The target is the bacterial phosphoesterase HXTX.

Target sequence: MPGANGIFVLSEIGGPLGERIRDVQRRFDPKLARETPPHVTLVGSSGVGPIVPSTPVERIRDALKPIADTTPALELPFERPHRFMQTNIVVLPLDPHGPLRRLHDRIARSGLPFARAKFTFTPHATLSFYPTLSRDAFRELLGMRFDEPVRLDRMTVYHTRDPQPAVKLLELPFEGA

Starting minibinder sequence: SEEERFQRLLEEVDRIAREEIGASPTQLEDLEDFLRSYVEDGYDIDDPEQAAASFEQWIAMRW

Co-folded model of the target and the binder:
């Protein structure tokens, strides 16, 4: 059976904030910086699981486009950098009870086939996944400040195919009022 | 010894990761380092099922 691969719905972080996050990733976890742009995961890693990988791209587009068309661009504050659970993952958390929860739930109710929910919805942007950060690196990451709000203005749908590179399937701008 | 207990944990979590989770070779490259951090943080070295579940979350959160 294939591994933990699936179809993930992200929103990429652009602009100066995205570049700042990517610079942090390059310093502390260069593999992460090479593999994906800075992003917030809307569906796949927490809450409902990824879309089942056999799902046709047209079915995904048909389900997600009406949601994107009625979602306004979001401007959301990050919480302070935080160590995620039982790991050395350092993240910038986002409010799990606000607009991202509502967007996540709209996608979850879209009729697409999702893998079983395994983890509570915990939206975030990742600074580092590296499992063995030094104590100094950890302290530095946790002390960083990201005071500007993140702008999320589109869905980007990726099919992960580890060990092969992920493939971007769709990009759907948020066009709501 | 603690190192012997750790090696048993690693063996069992590796088996679960390959056989039950379906972790890829790329994901497995980080398993030992993940588990050393996990145990250093005080989680149960004698509970490979919880460690494997935590590893599954770790690989899932990559995206």
């Amino acid at each position: 059976m294939p591994g933990a691969n699936g179809i993930f719905v992200l929103s990429e972080i652009g602009g100066p904030l995205g570049e700042r996050i990517r610079d942090v990733q390059r310093r502390f976890d260069p593999k992460l910086a090479r593999e994906t742009p800075p992003h917030v995961t809307l569906v796949g890693s927490s809450g409902v699981g990824p879309i089942v990988p056999s799902t046709p791209v047209e079915r995904i587009r048909d389900a997600l486009k009406p949601i994107a068309d009625t979602t306004p661009a979001l401007e959301l504050p990050f919480e302070r950098p935080h160590r995620f659970m039982q790991t050395n993952i350092v993240v910038l958390p986002l409010d799990p009870h606000g607009p991202l929860r509502r967007l996540h739930d709209r996608i979850a109710r879209s009729g697409l086939p999702f893998a079983r929910a395994k983890f509570t919805f915990t939206p975030h942007a990742t600074l580092s996944f590296y499992p063995t950060l030094s104590r100094d690196a950890f302290r530095e990451l946790l002390g960083m400040r990201f005071d500007e709000p993140v702008r999320l203005d589109r869905m980007t749908v990726y099919h992960t195919r580890d060990p092969q590179p992920a493939v971007k399937l769709l990009e759907l701008p948020f066009e709501g009022a | 010894s603690e190192e012997e207990r750790f090696q048993r944990l690693l063996e069992e979590v590796d088996r679960i990761a390959r056989e039950e989770i379906g972790a890829s070779p790329t994901q497995l490259e980080d398993l030992e380092d993940f588990l050393r951090s996990y145990v250093e943080d005080g989680y149960d070295i004698d509970d490979p099922e919880q460690a494997a579940a935590s590893f599954e979350q770790w690989i899932a959160m990559r995206w």

All structures and binding outcomes here are computed predictions, not measurements.

The first step, D41->N in binder helix 2, ranks better than the start. The starting binder cannot be placed reliably on the target, so there are no earlier contacts to compare. N41 rests against target R83 and hydrogen bonds to target N88, a role that may suit an amide able to both donate and accept. This variant becomes the working design.

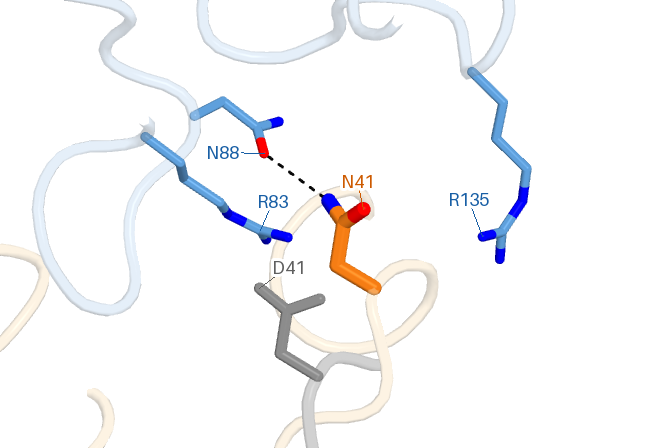
D41->N near target R83, N88 and R135, with the old side chain in gray, the new one in orange and target residues in blue. Here and below, any dashes link polar atoms that lie close in one sampled model; the text follows the consensus of the predictions, so the two can differ.

With W58->F in helix 3, predicted affinity is higher. The tryptophan lies against target T87, I89, F129 and P131 and hydrogen bonds to the F129 backbone. Phenylalanine gives up that bond and T87 but retains the three hydrophobic partners, while binder D30 gains contact with target Y130. The smaller ring plausibly fits this nonpolar patch more easily. F58 is carried forward.

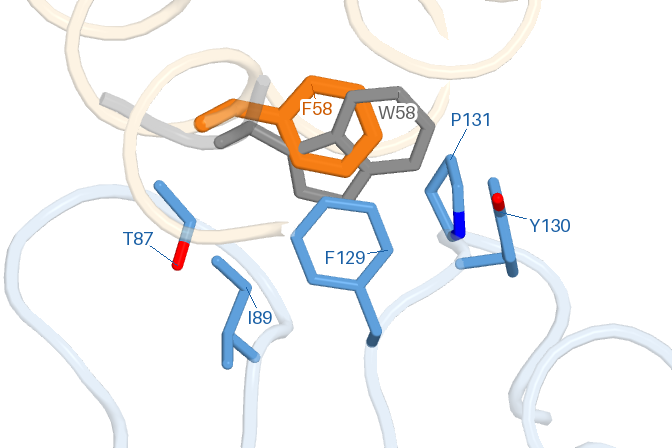
W58->F among target T87, I89, F129, Y130 and P131.

Next door, Q57->F makes the modelled interaction much stronger. Glutamine already touches target F84 and F119; phenylalanine keeps both and adds target T87. An aromatic ring probably complements those two target rings better than a polar amide, which is costly to shield from water. The working design now carries N41, F57 and F58.

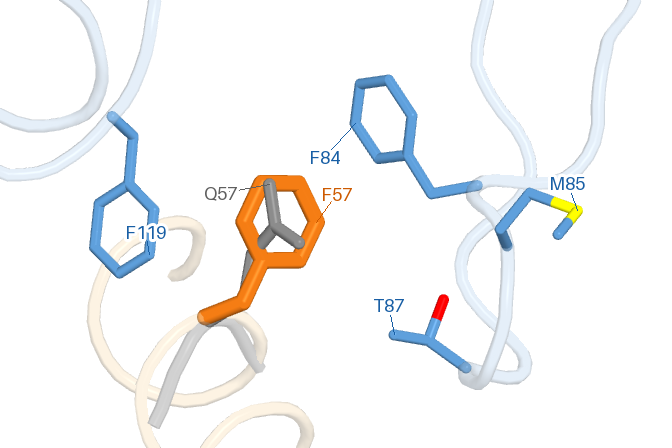
Q57->F with target F84, M85, T87 and F119.

S24->T, in the loop before helix 2, leaves predicted affinity about the same. Both residues hydrogen bond to target D162, and the added methyl group finds no new partner. The working design keeps S24.

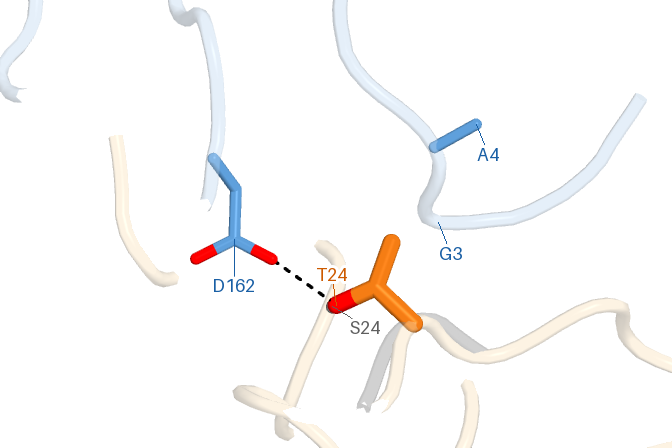
S24->T beside target G3, A4 and D162.

F58->Y gives a poorer predicted binder. Tyrosine stays against target I89 and F129 and hydrogen bonds to the F129 backbone, but loses P131. Binder D30 and R62 lose their links to target Y130, while binder D33 meets target T132 and binder S37 bonds to the target P131 backbone. Tyrosine and tryptophan both make the F129 bond and both trail phenylalanine, suggesting that it does not repay the extra bulk. F58 stays.

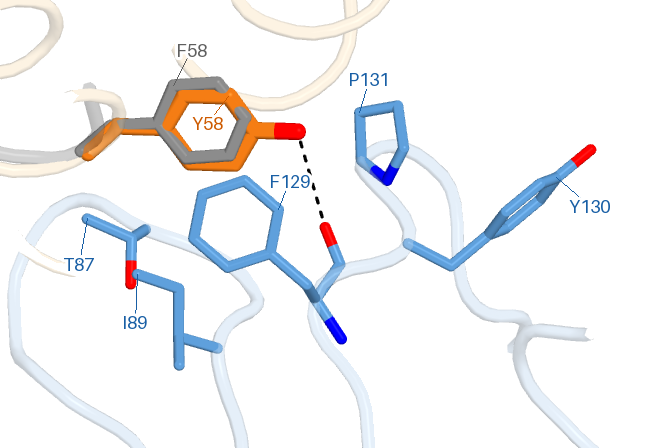
F58->Y among target T87, I89, F129, Y130 and P131.

At the end of helix 3, R62->L ranks about level with the working design. Arginine forms a salt bridge with target E35, leans on F129 and hydrogen bonds to Y130. Leucine simply lies against the two aromatic residues, so nonpolar contact may offset the lost polar interactions. The substitution is not adopted.

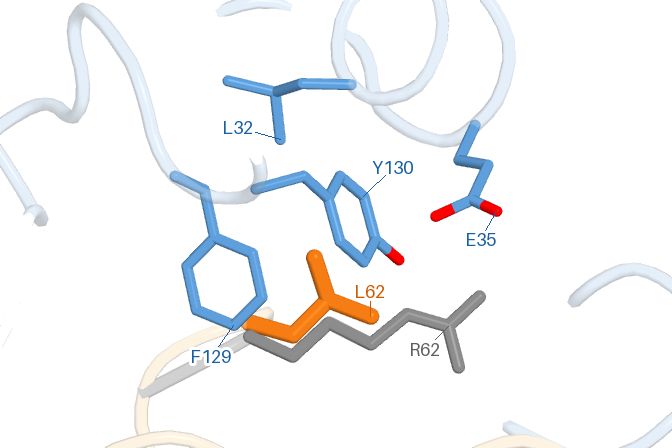
R62->L near target L32, E35, F129 and Y130.

After Y38->M in helix 2, the modelled interaction is essentially unchanged. Either side chain rests on target Q86, so this contact apparently does not require a ring. Binder N41 and Y43 pick up target F138 and R83, respectively, while binder S37 loses its hydrogen bond to target N88. Y38 stays in place.

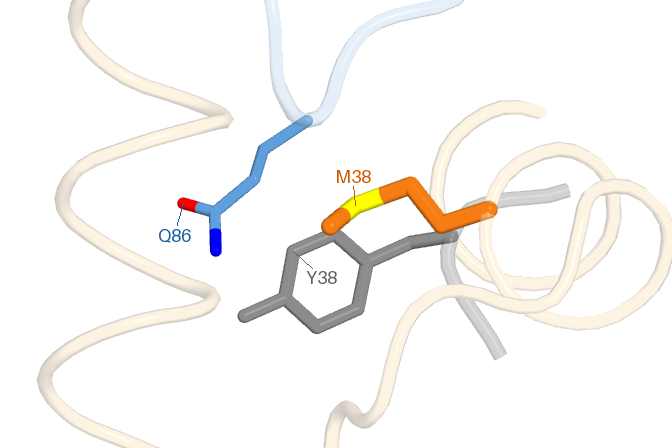
Y38->M beside target Q86.

W63->Q, at the binder's C-terminus, underperforms by a wide margin in silico. Tryptophan nestles among target F8, L10, T36, Y158, T160 and A166; of these, glutamine reaches only F8, although its backbone still hydrogen bonds to target H39 and T41. Contacts also shift elsewhere, with binder F58 leaving target F129 and binder Y38 leaving target Q86. The large indole likely anchors the binder in a pocket that glutamine cannot fill. W63 is retained.

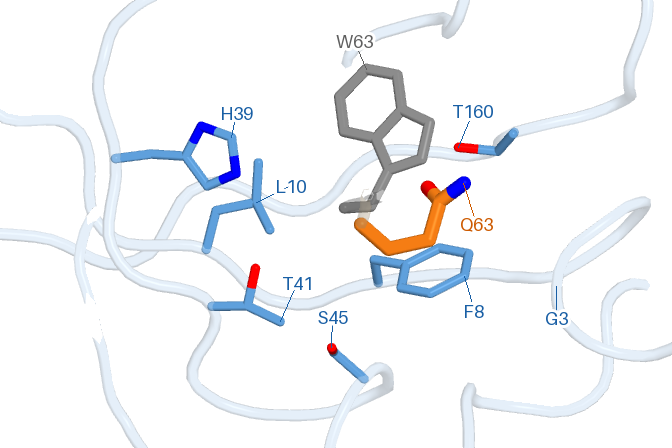
W63->Q with target F8, L10, H39, T41 and T160.

F34->I in helix 2 leaves predicted affinity far lower. The ring touches target T87, whereas isoleucine makes no lasting target contact. Binder D30, S54 and F57 also lose their respective links to target Y130, Q86 and T87. These scattered losses suggest that F34 helps position both helices, which a shorter, beta-branched side chain may do poorly. The working design is unchanged.

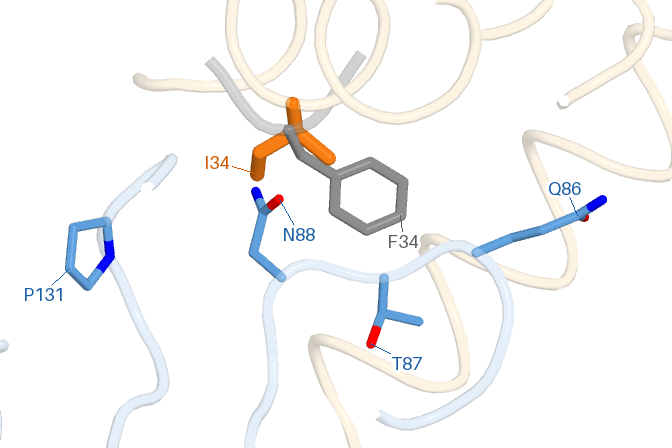
F34->I near target Q86, T87, N88 and P131.

The next step, Y43->A in the loop between helices 2 and 3, ranks worse. Tyrosine lies along target Q86 and hydrogen bonds to its backbone. Alanine, lacking the reach and the hydroxyl, does neither, which probably accounts for the drop. Y43 remains.

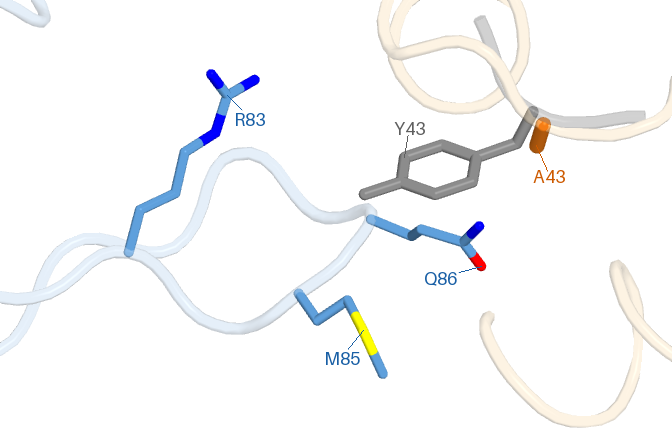
Y43->A beside target R83, M85 and Q86.

With F58->M, the modelled interaction gets weaker. Methionine preserves contact with target I89 and F129 but misses P131. Binder M61 also parts from target I89, and binder Y43 loses its bond to the target Q86 backbone. A flexible chain seems to fill this site less well than a phenyl ring, and the substitution is dropped.

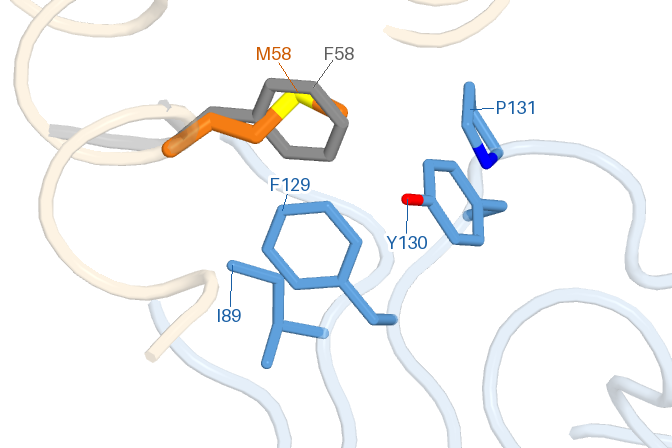
F58->M among target I89, F129, Y130 and P131.

F58->V underperforms the working design in silico. Valine touches target T87, I89 and F129 but not P131, and binder D30, F34 and M61 lose contact with target Y130, T87 and I89, respectively. Reaching P131 cannot be the whole explanation, since tryptophan does so too. Together, the variants suggest a preference for a nonpolar ring of moderate size, and F58 is kept.

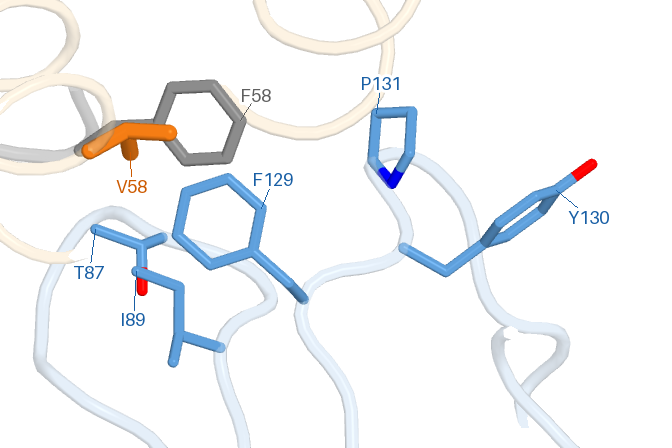
F58->V among target T87, I89, F129, Y130 and P131.

Early in helix 2, T26->Y produces a much poorer predicted binder. Threonine touches and hydrogen bonds to target D162, while tyrosine finds no stable partner. Binder D30, F34 and Y38 lose target Y130, T87 and Q86, although binder S37 gains a bond to target T132. The bulky ring may force the helix to shift. T26 is retained.

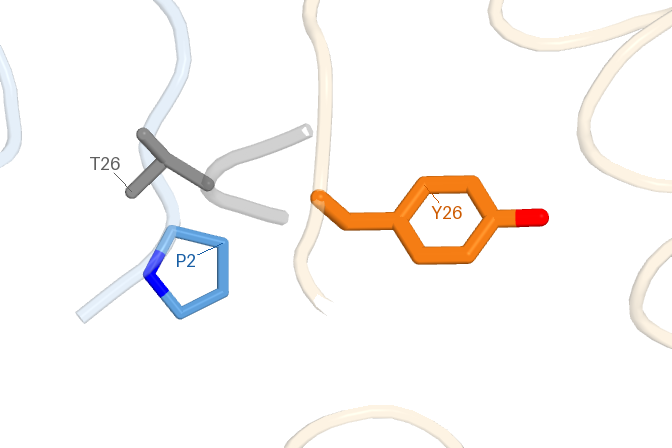
T26->Y near target P2, with the old binder superimposed on the new pose.

F57->M ranks worse. Methionine still meets target F84 and F119 but, like glutamine, misses T87. Binder M61 loses target S46 and I89, and binder Y43 loses its bond to the target Q86 backbone. Hydrophobicity alone seems insufficient here without the breadth of a ring. F57 stays.

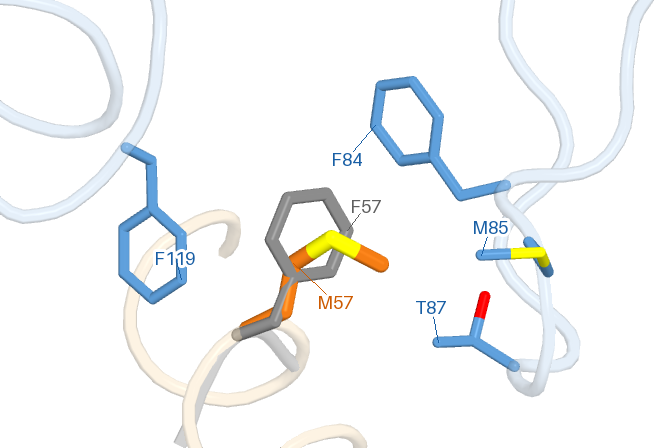
F57->M with target F84, M85, T87 and F119.

With A60->I in helix 3, the modelled interaction gets much weaker. Both residues touch target F119, and isoleucine adds target S45, but neighbouring binder M61 loses target I89. Crowding is a possible cause, though the contacts do not explain so large a drop. The working design keeps A60.

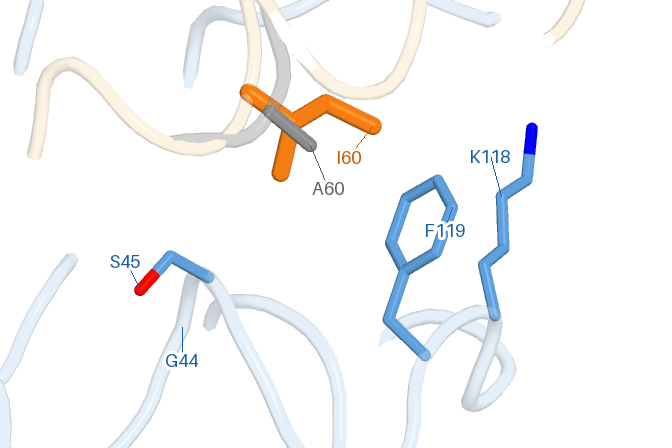
A60->I near target G44, S45, K118 and F119.

G22->L, in the loop before helix 2, performs about equally in silico. Glycine makes a backbone-to-backbone hydrogen bond with target G3, whereas leucine only grazes target P2 and G3. That bond appears to contribute little, and the substitution is not adopted.

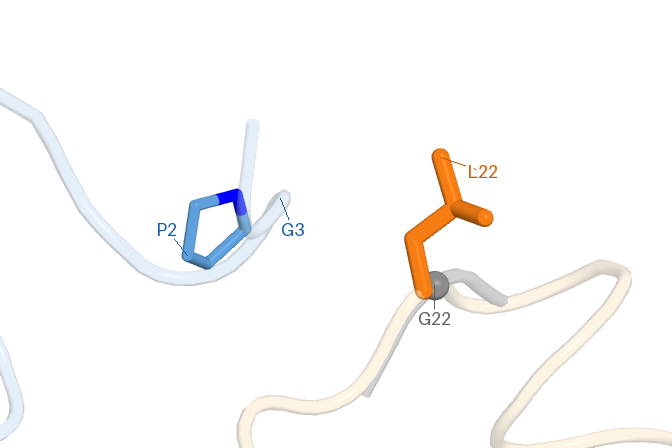
G22->L beside target P2 and G3.

The best design combines D41->N, W58->F and Q57->F. It ranks far better than the start, and its interface is predicted with confidence.

Final sequence: SEEERFQRLLEEVDRIAREEIGASPTQLEDLEDFLRSYVENGYDIDDPEQAAASFEFFIAMRW

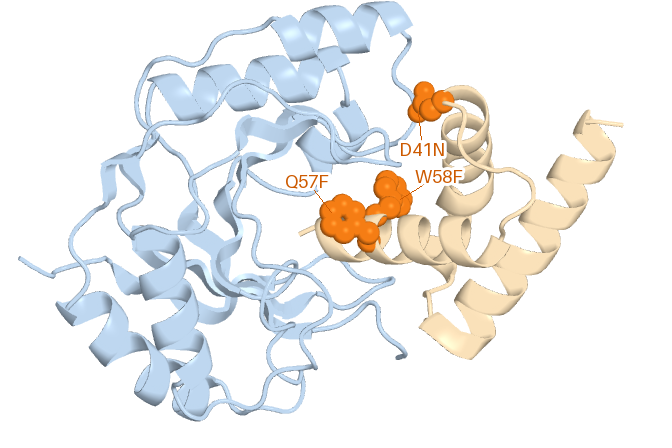
The final complex, with the target in pale blue, the binder in pale orange and the side chains from D41->N, Q57->F and W58->F as orange spheres.

Against this target, the predictions favor aromatic side chains matched in size to their sites. Binder W63 fills the pocket around target F8, L10 and Y158. Phenylalanine is the best residue tried at 57, against target F84, T87 and F119, and at 58, against target I89, F129 and P131. Along the target's Q86 to N88 loop, the preferred binder residues are phenylalanine at 34, tyrosine at 43 and asparagine rather than aspartate at 41.

Small residues are favored at 26, where threonine bonds to target D162, and at 60, beside target F119. Binder positions 22, 24, 38 and 62 each tolerate the one substitution tried. The predictions argue against adding bulk at 26 or 60, enlarging the ring at 58, or removing the rings at 34, 43, 57, 58 and 63.